A protein surface made of β-strand, helix and loop poses a mixed chemical problem. Its backbone groups need hydrogen-bond partners, and its nonpolar side chains lie among charges of both signs, so a binder must compensate for the water it displaces. The target here, a GGDEF domain-containing protein from unclassified candidate division Zixibacteria, presents such a surface.

Target sequence: MDNLVNGRKKCGSFAGLINYELKRAERYRIFLSLVVLNVGPILELGGNGLLSKEPEKEKFLGDLRETLKGTIRDVDLLSGHTGFKIGLLLPETPRQGAEAAARRISELVYGFCSDYFKKPADYLVPVEISSFPDASGARSIASYIEDFETIN

Starting minibinder, 92 residues: MKKIKIKELDITITKIEGGYKAKVDARAREEDEDTGEVRDMFYFKQSVAETPEEAFNFVKDYLTKLFGVDVSEDELEVDGDVLTLKRKFPED

Co-folded model of the target and the binder:
């Protein structure tokens, strides 16, 4: 984790950002949500062979991440794309807001992939949602920190 | 073993230029029966077909295959210029 400076200075890892925002949410009793996009199915299908090599996968994920970055608020935090998951941390966002974001992101990913591969996407892209405060008993935001410990 | 329970299902079929577009939103809960870990999941699928029946059948096949959930075309309701099917499932 890079040096964390109070205020809006960036953090060196997404795991550190989750921990910071979760502690802030707990202290001030505010909402926080995490949306996790699993891009594994897209990478495994290879887009009709277009993603067969590692540099092609890295370019695809980078382009997808830049597209996602263009659709979120300045305060929202988007992880890197190491591995099969992209995380989106949504400050001051309750579960219902996270569900709306997941819908918008899913539609955007469908359109992105359809354009990228020049054909309609025919697969599901699973999205996980976790919110604070947690009333569901499902995986907590804190439990997702380990999923992102290697992503800068 | 993973057990997936759909909590809410929302299907829409909209006329578009040259065909019909079906969208399915599924909110679900996934439990790993070996570890007991539970995850809140959101699934989205979209398809395009020449007729509304074809668009619906694509969605129906995916829901049956992935979640074991049956839906029927006669459950579609007209909501303005969109055909919709909304279903909430009992809590776990």
């Amino acid at each position: 984790m890079d040096n964390l400076v109070n205020g809006r200075k960036k953090c060196g890892s997404f795991a550190g950002l989750i921990n910071y925002e979760l502690k802030r949410a707990e202290r001030y009793r505010i909402f926080l949500s995490l949306v996790v996009l699993n891009v594994g199915p897209i990478l495994e299908l290879g887009g009709n062979g277009l993603l067969s090599k590692e540099p092609e996968k890295e370019k695809f994920l980078g382009d997808l991440r830049e597209t996602l970055k263009g659709t979120i608020r300045d305060v929202d935090l988007l992880s890197g794309h190491t591995g099969f998951k992209i995380g989106l941390l949504l400050p001051e966002t309750p579960r219902q807001g996270a569900e709306a974001a997941a819908r918008r992101i899913s539609e955007l990913v469908y359109g992105f992939c359809s354009d990228y591969f020049k054909k309609p996407a025919d697969y599901l892209v699973p999205v996980e949602i976790s919110s604070f405060p947690d009333a569901s008993g499902a995986r907590s935001i804190a439990s997702y920190i380990e999923d992102f410990e290697t992503i800068n | 073993m993973k057990k997936i329970k759909i909590k809410e299902l929302d299907i829409t079929i909209t006329k578009i230029e040259g065909g019909y577009k079906a969208k399915v939103d599924a909110r679900a809960r996934e439990e790993d029966e070996d570890t007991g870990e539970v995850r809140d999941m959101f699934y989205f699928k979209q398809s395009v077909a020449e007729t509304p029946e074809e668009a619906f059948n694509f969605v129906k096949d995916y829901l049956t295959k992935l979640f074991g959930v049956d839906v029927s075309e006669d459950e579609l309701e007209v909501d303005g210029d969109v055909l919709t099917l909304k279903r909430k499932f009992p809590e776990d």

The structures are computational models, and every effect on binding is likewise computed, not measured in an experiment.

The binder lays its third strand along the target, pairing backbones with target Val127, Ile129 and Arg139, while its second strand offers charged side chains to a target helix. All mutations are in the binder. Each mutant is made from the running best, initially the starting design, and compared with it.

## Lys23→Gln and Gln46→Glu

Together, Lys23→Gln and Gln46→Glu leave the ranking about the same and are not kept. On the second strand, position 23 trades a salt bridge with target Glu107 for hydrogen bonds to target Arg103 and Glu107. On the third, Glu46 still rests against target Tyr110 and adds a hydrogen bond, but brings its negative charge near Glu107. Gains and losses may cancel.

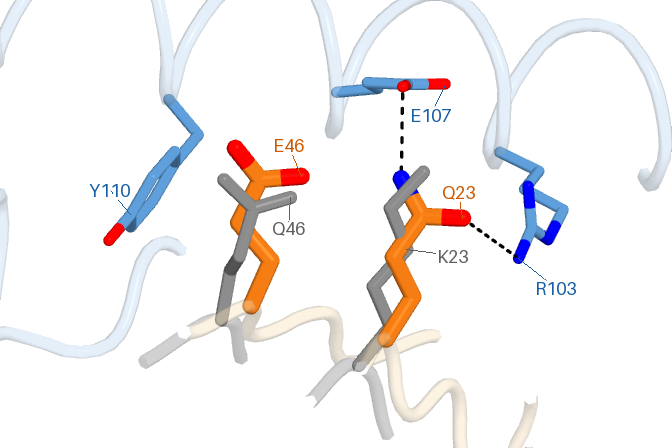
Gln46→Glu and Lys23→Gln near target Arg103, Glu107 and Tyr110, with old side chains gray, new ones orange and target residues blue. Each close-up shows one of several predicted models, with close polar atoms joined by dashes; some don't hold up in repeat predictions, and the text doesn't count them.

## Met41→Trp

Met41→Trp, in the third strand, ranks worse. Methionine lies against target Glu128, while the indole also covers target Pro126 and Val127. However, binder Phe42 changes partners and binder Arg27 loses its salt bridge to target Glu99, suggesting that the bulk disturbs the surrounding fit.

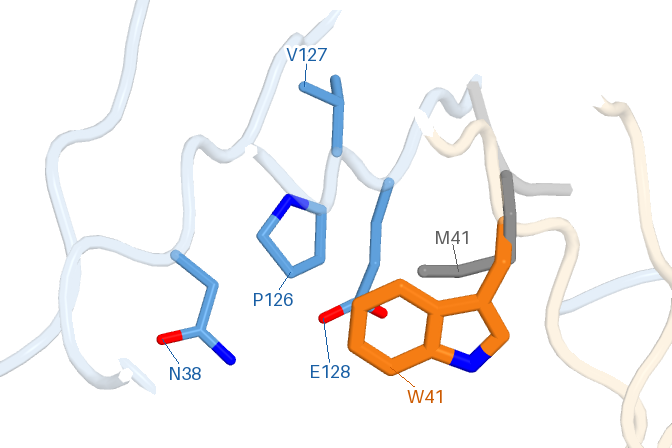
Met41→Trp beside target Pro126, Val127 and Glu128.

## Arg39→Glu and Asp40→His

The calculation strongly disfavors Arg39→Glu with Asp40→His, neighbors on the third strand. Position 39 gains a salt bridge to target Arg139, but its former partner, target Glu128, now faces a like charge. His40 keeps the backbone pairing, reduces the salt bridge with target Arg95 to a hydrogen bond and packing, and loses a hydrogen bond to target Ser136. Either mutation could be responsible.

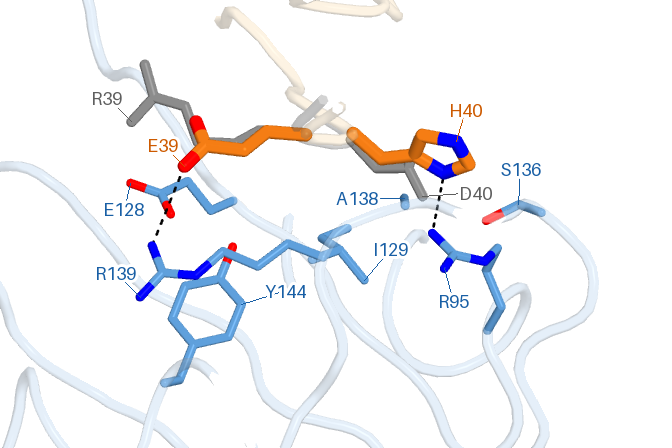
Asp40→His and Arg39→Glu among target Arg95, Glu128, Ser136 and Arg139.

## Asp25→Glu and Phe44→Arg

The mutant carrying Asp25→Glu and Phe44→Arg scores about level with the running best and is set aside. The longer acid preserves the second strand's salt bridge to target Arg103. Arg44 lies along target Ser106 and Glu107, as phenylalanine does, and also reaches target Tyr110. That gain may be offset as binder Lys23 loses its salt bridge.

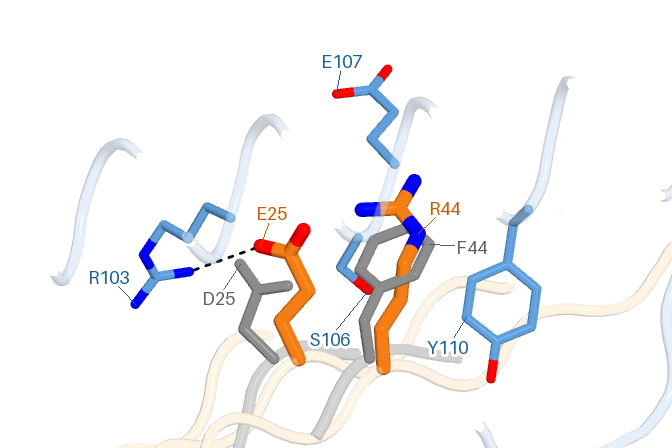
Phe44→Arg and Asp25→Glu with target Arg103, Ser106, Glu107 and Tyr110.

## Met41→Ser

Met41→Ser is predicted to diminish binding. Serine only grazes target Val127 and Glu128, and is probably too short to replace methionine's packing against the latter.

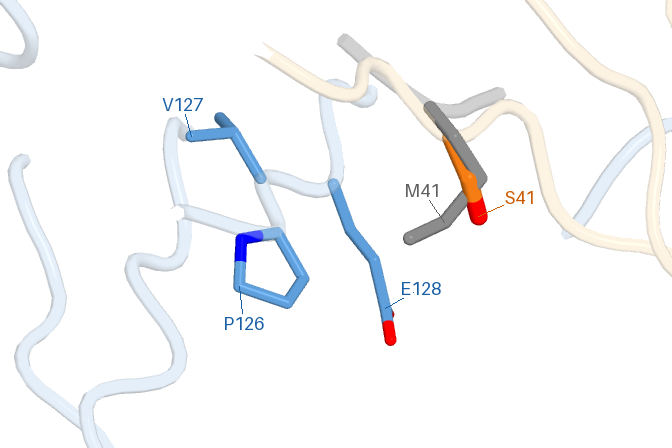
Met41→Ser opposite target Pro126, Val127 and Glu128.

## Glu37→Gln

Glu37→Gln makes little difference to the ranking, so glutamate stays. The amide, early in the third strand, still leans on target Arg139 but forms no salt bridge. That charge pair seems to contribute little, as is common where water competes for both partners.

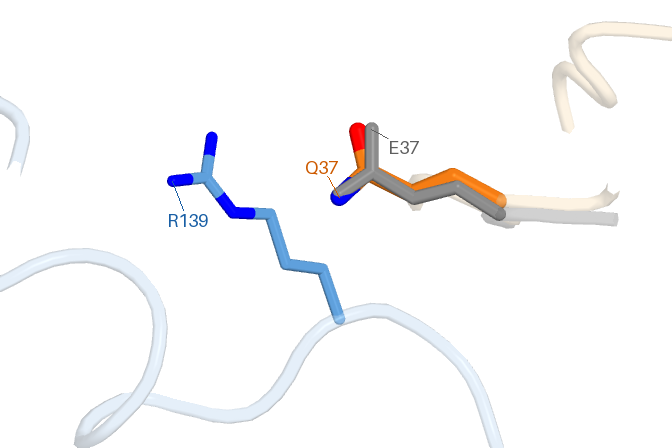
Glu37→Gln next to target Arg139.

## Gln46→His

Gln46→His ranks better and becomes the running best. Like glutamine, histidine contacts target Tyr110, but it also meets target Glu107 and pairs its backbone with target Tyr123. Binder Lys21 now engages Glu107 and Tyr110 too, although binder Arg27 lets go of target Glu99. The flat, polar ring may help seat this part of the strand against the target helix.

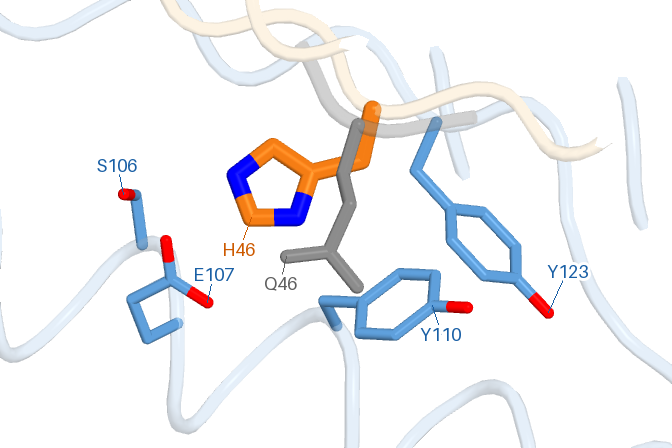
Gln46→His with target Ser106, Glu107, Tyr110 and Tyr123.

## Leu66→Phe

Leu66→Phe is predicted to boost binding and is carried forward alongside His46. From the binder's first helix, leucine makes no consistent contact with the target, whereas phenylalanine reaches target Leu124. Covering more of this nonpolar side chain is a plausible source of the gain.

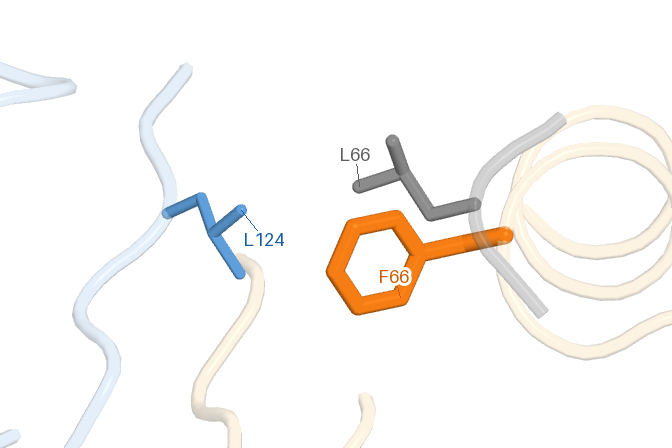
Leu66→Phe near target Leu124.

## Met41→Trp in a new background

With His46 and Phe66 in place, Met41→Trp again scores below the running best. Methionine here already touches target Pro126, Val127 and Glu128, so tryptophan adds no partner. Meanwhile, binder Arg39 loses packing against Glu128, and binder Phe42 against target Arg103, which may reflect crowding.

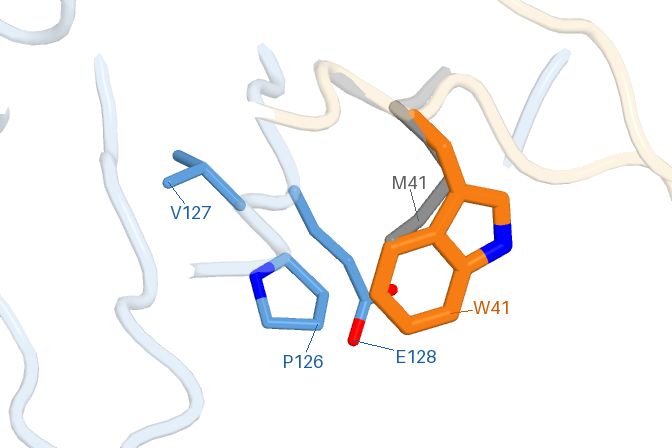
Met41→Trp alongside target Pro126, Val127 and Glu128.

## Met41→Arg

Met41→Arg ranks far worse. Arginine forms a salt bridge with target Glu128 but gives up methionine's contacts with target Pro126 and Val127. Binder Arg39 already pairs with that glutamate, so a second cation may not repay the lost packing and the cost of shedding water.

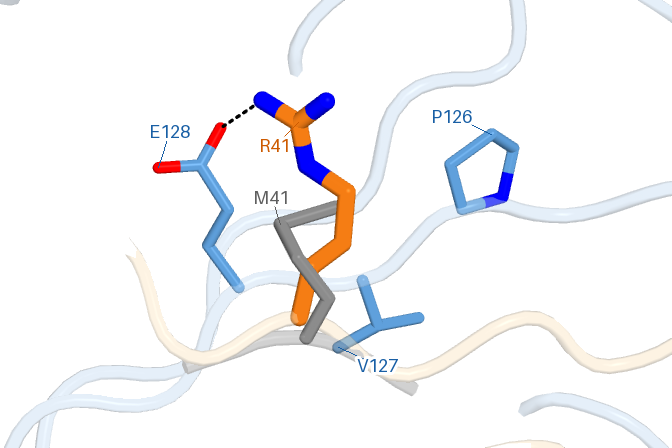
Met41→Arg with target Pro126, Val127 and Glu128.

## Asp40→Ile and Val48→Asp

The combination of Asp40→Ile and Val48→Asp is favored by the calculation, and both enter the running best. Ile40 gives up the salt bridge to target Arg95 and the hydrogen bond to target Ser136, but rests against target Arg95 and Ala138 with its backbone pairing intact.

At the far end of the third strand, Val48 touches target Pro120 and makes a backbone hydrogen bond to target Asp122. Asp48 keeps the proline contact and instead hydrogen-bonds to target Tyr110 and the backbone of target Ala121. This mutant alone cannot divide the credit between its mutations.

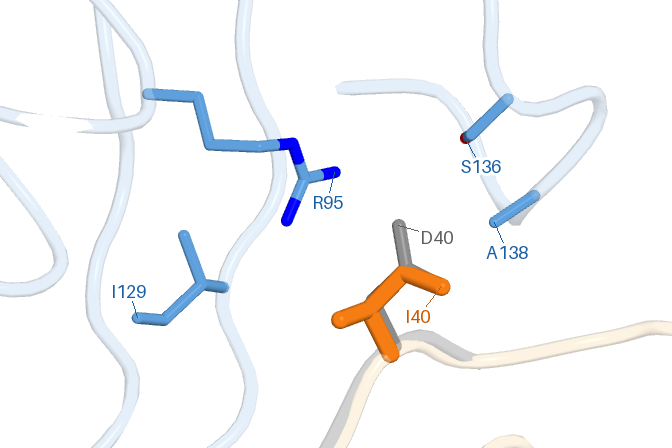
Asp40→Ile among target Arg95, Ile129, Ser136 and Ala138.

## Asp48→Ile

Asp48→Ile scores below the new running best. Isoleucine still contacts target Pro120 and Ala121, but the hydrogen bonds to target Tyr110 and Ala121 disappear. Packing alone seems a poor substitute for polar contacts at this loop.

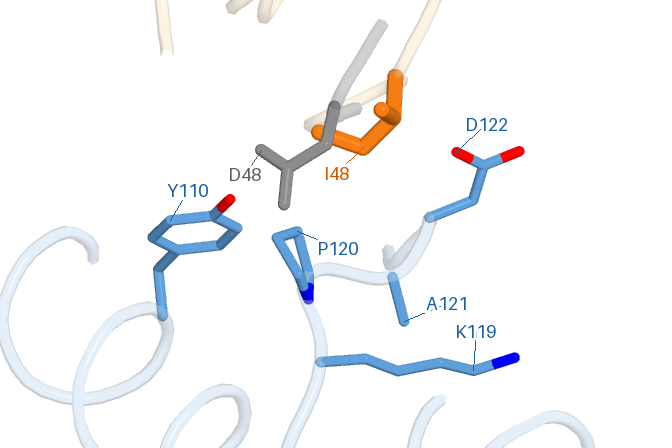
Asp48→Ile near target Tyr110, Pro120, Ala121 and Asp122.

## His46→Met

A large loss of binding is predicted for His46→Met. Methionine preserves the backbone pairing and the packing against target Ser106 and Tyr110, but touches target Glu107 without histidine's hydrogen bond. The loss of that bond, of the rigid ring, or of both may be the cause.

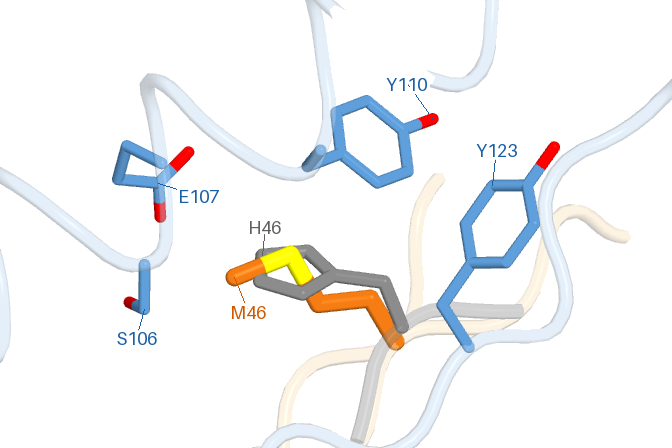
His46→Met beside target Ser106, Glu107, Tyr110 and Tyr123.

## Lys45→Glu and Asp48→Glu

Combining Lys45→Glu with Asp48→Glu gives a mutant that ranks far worse. At position 45 of the third strand, a salt bridge with target Asp122 becomes a meeting of like charges, and contact with target Tyr123 is lost. The longer Glu48 keeps its hydrogen bond to target Tyr110 but leaves target Pro120 and Ala121. Both changes look costly, though neither is tested alone.

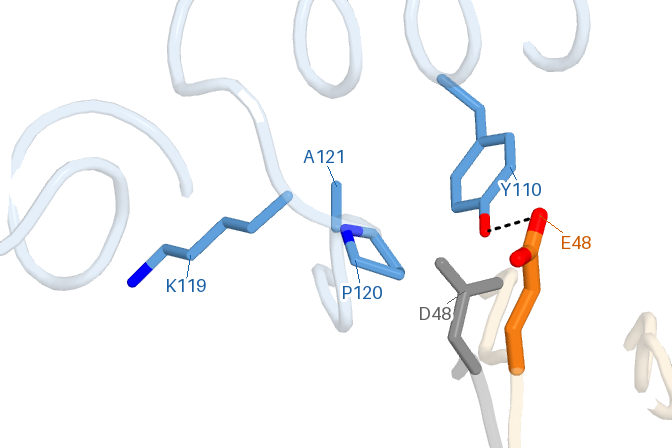
Asp48→Glu with target Tyr110, Lys119, Pro120 and Ala121.

## His46→Tyr

His46→Tyr scores about even with the running best, and histidine is retained. Tyrosine preserves the hydrogen bond to target Glu107, adds bonds to target Ser106 and reaches target Val125. The extra contacts bring no clear gain, but the contrast with methionine suggests that a hydrogen-bonding ring suits this position.

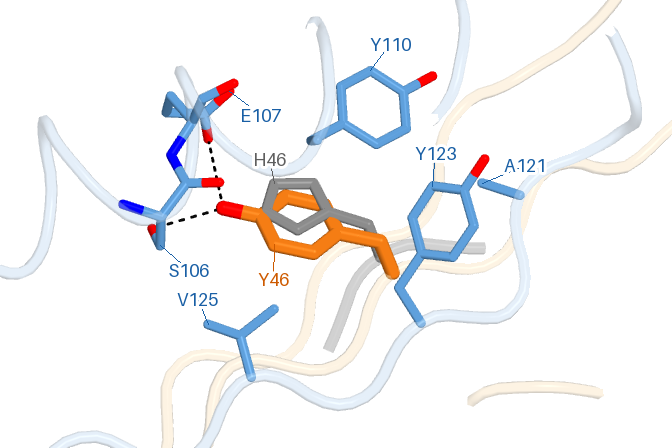
His46→Tyr among target Ser106, Glu107, Tyr110, Tyr123 and Val125.

## Asp48→Leu

The calculation disfavors Asp48→Leu. Of aspartate's partners, leucine retains only target Pro120, losing target Tyr110 and Ala121. As with isoleucine, the missing hydrogen bonds are a likely explanation.

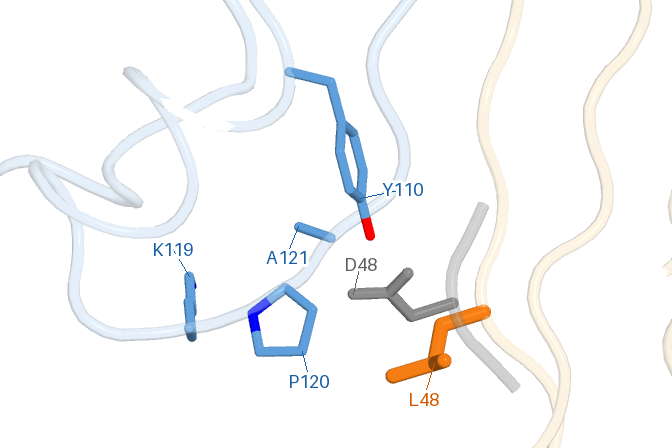
Asp48→Leu near target Tyr110, Pro120 and Ala121.

## Lys21→Arg

Lys21→Arg, on the second strand, scores far below the running best. Both side chains lie against target Tyr110, but arginine hydrogen-bonds to it and forgoes lysine's salt bridge with target Glu107. Binder Lys23 and Lys45 also lose packing contacts. The charge is unchanged, so its placement or the bulkier end group probably matters.

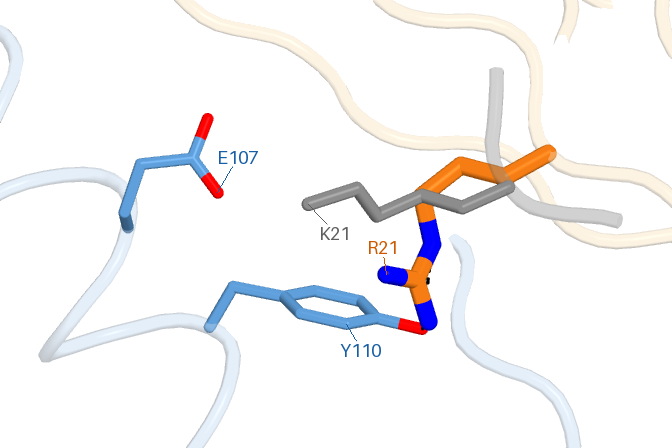
Lys21→Arg with target Glu107 and Tyr110.

## The final design

The best design overall carries Asp40→Ile, Gln46→His, Val48→Asp and Leu66→Phe. It ranks far better than the start, and its interface is predicted with confidence.

Final sequence: MKKIKIKELDITITKIEGGYKAKVDARAREEDEDTGEVRIMFYFKHSDAETPEEAFNFVKDYLTKFFGVDVSEDELEVDGDVLTLKRKFPED

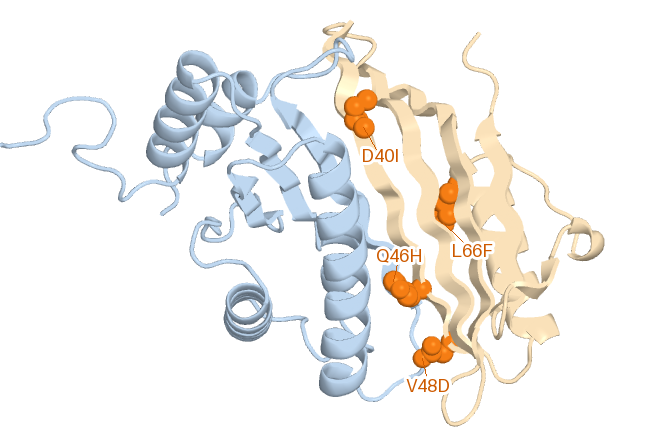
The final complex, with the target pale blue, the binder pale orange and side chains that differ from the start as orange spheres.

## What this target wants from a binder

The predictions favor a strand that pairs its backbone with the target at alternate positions, from binder Val38 to Asp48. In its middle, binder Phe42 and Phe44 lie between the target's helix and strand, while binder Tyr43 and Tyr62 cover target Leu124. Phenylalanine is favored over leucine at binder position 66, although its own contact with Leu124 is not evident in the final model.

Around target Glu107 and Tyr110, the calculation prefers precisely placed polar groups on the binder: lysine at 21, a hydrogen-bonding ring such as histidine or tyrosine at 46, and aspartate at 48, which also engages the backbone of target Ala121. Flexible, nonpolar methionine is the best residue tried at 41. Positive charges at 39 and 45, facing target Glu128 and Asp122, appear worth keeping, although each reversal is tested only alongside another mutation.

The predictions argue against tryptophan, serine or arginine at binder position 41, methionine at 46, isoleucine or leucine at 48, and arginine at 21. They also suggest judging each salt bridge in its setting: the one from binder Glu37 is dispensable, and the one gained by binder Arg41 comes with much weaker predicted binding.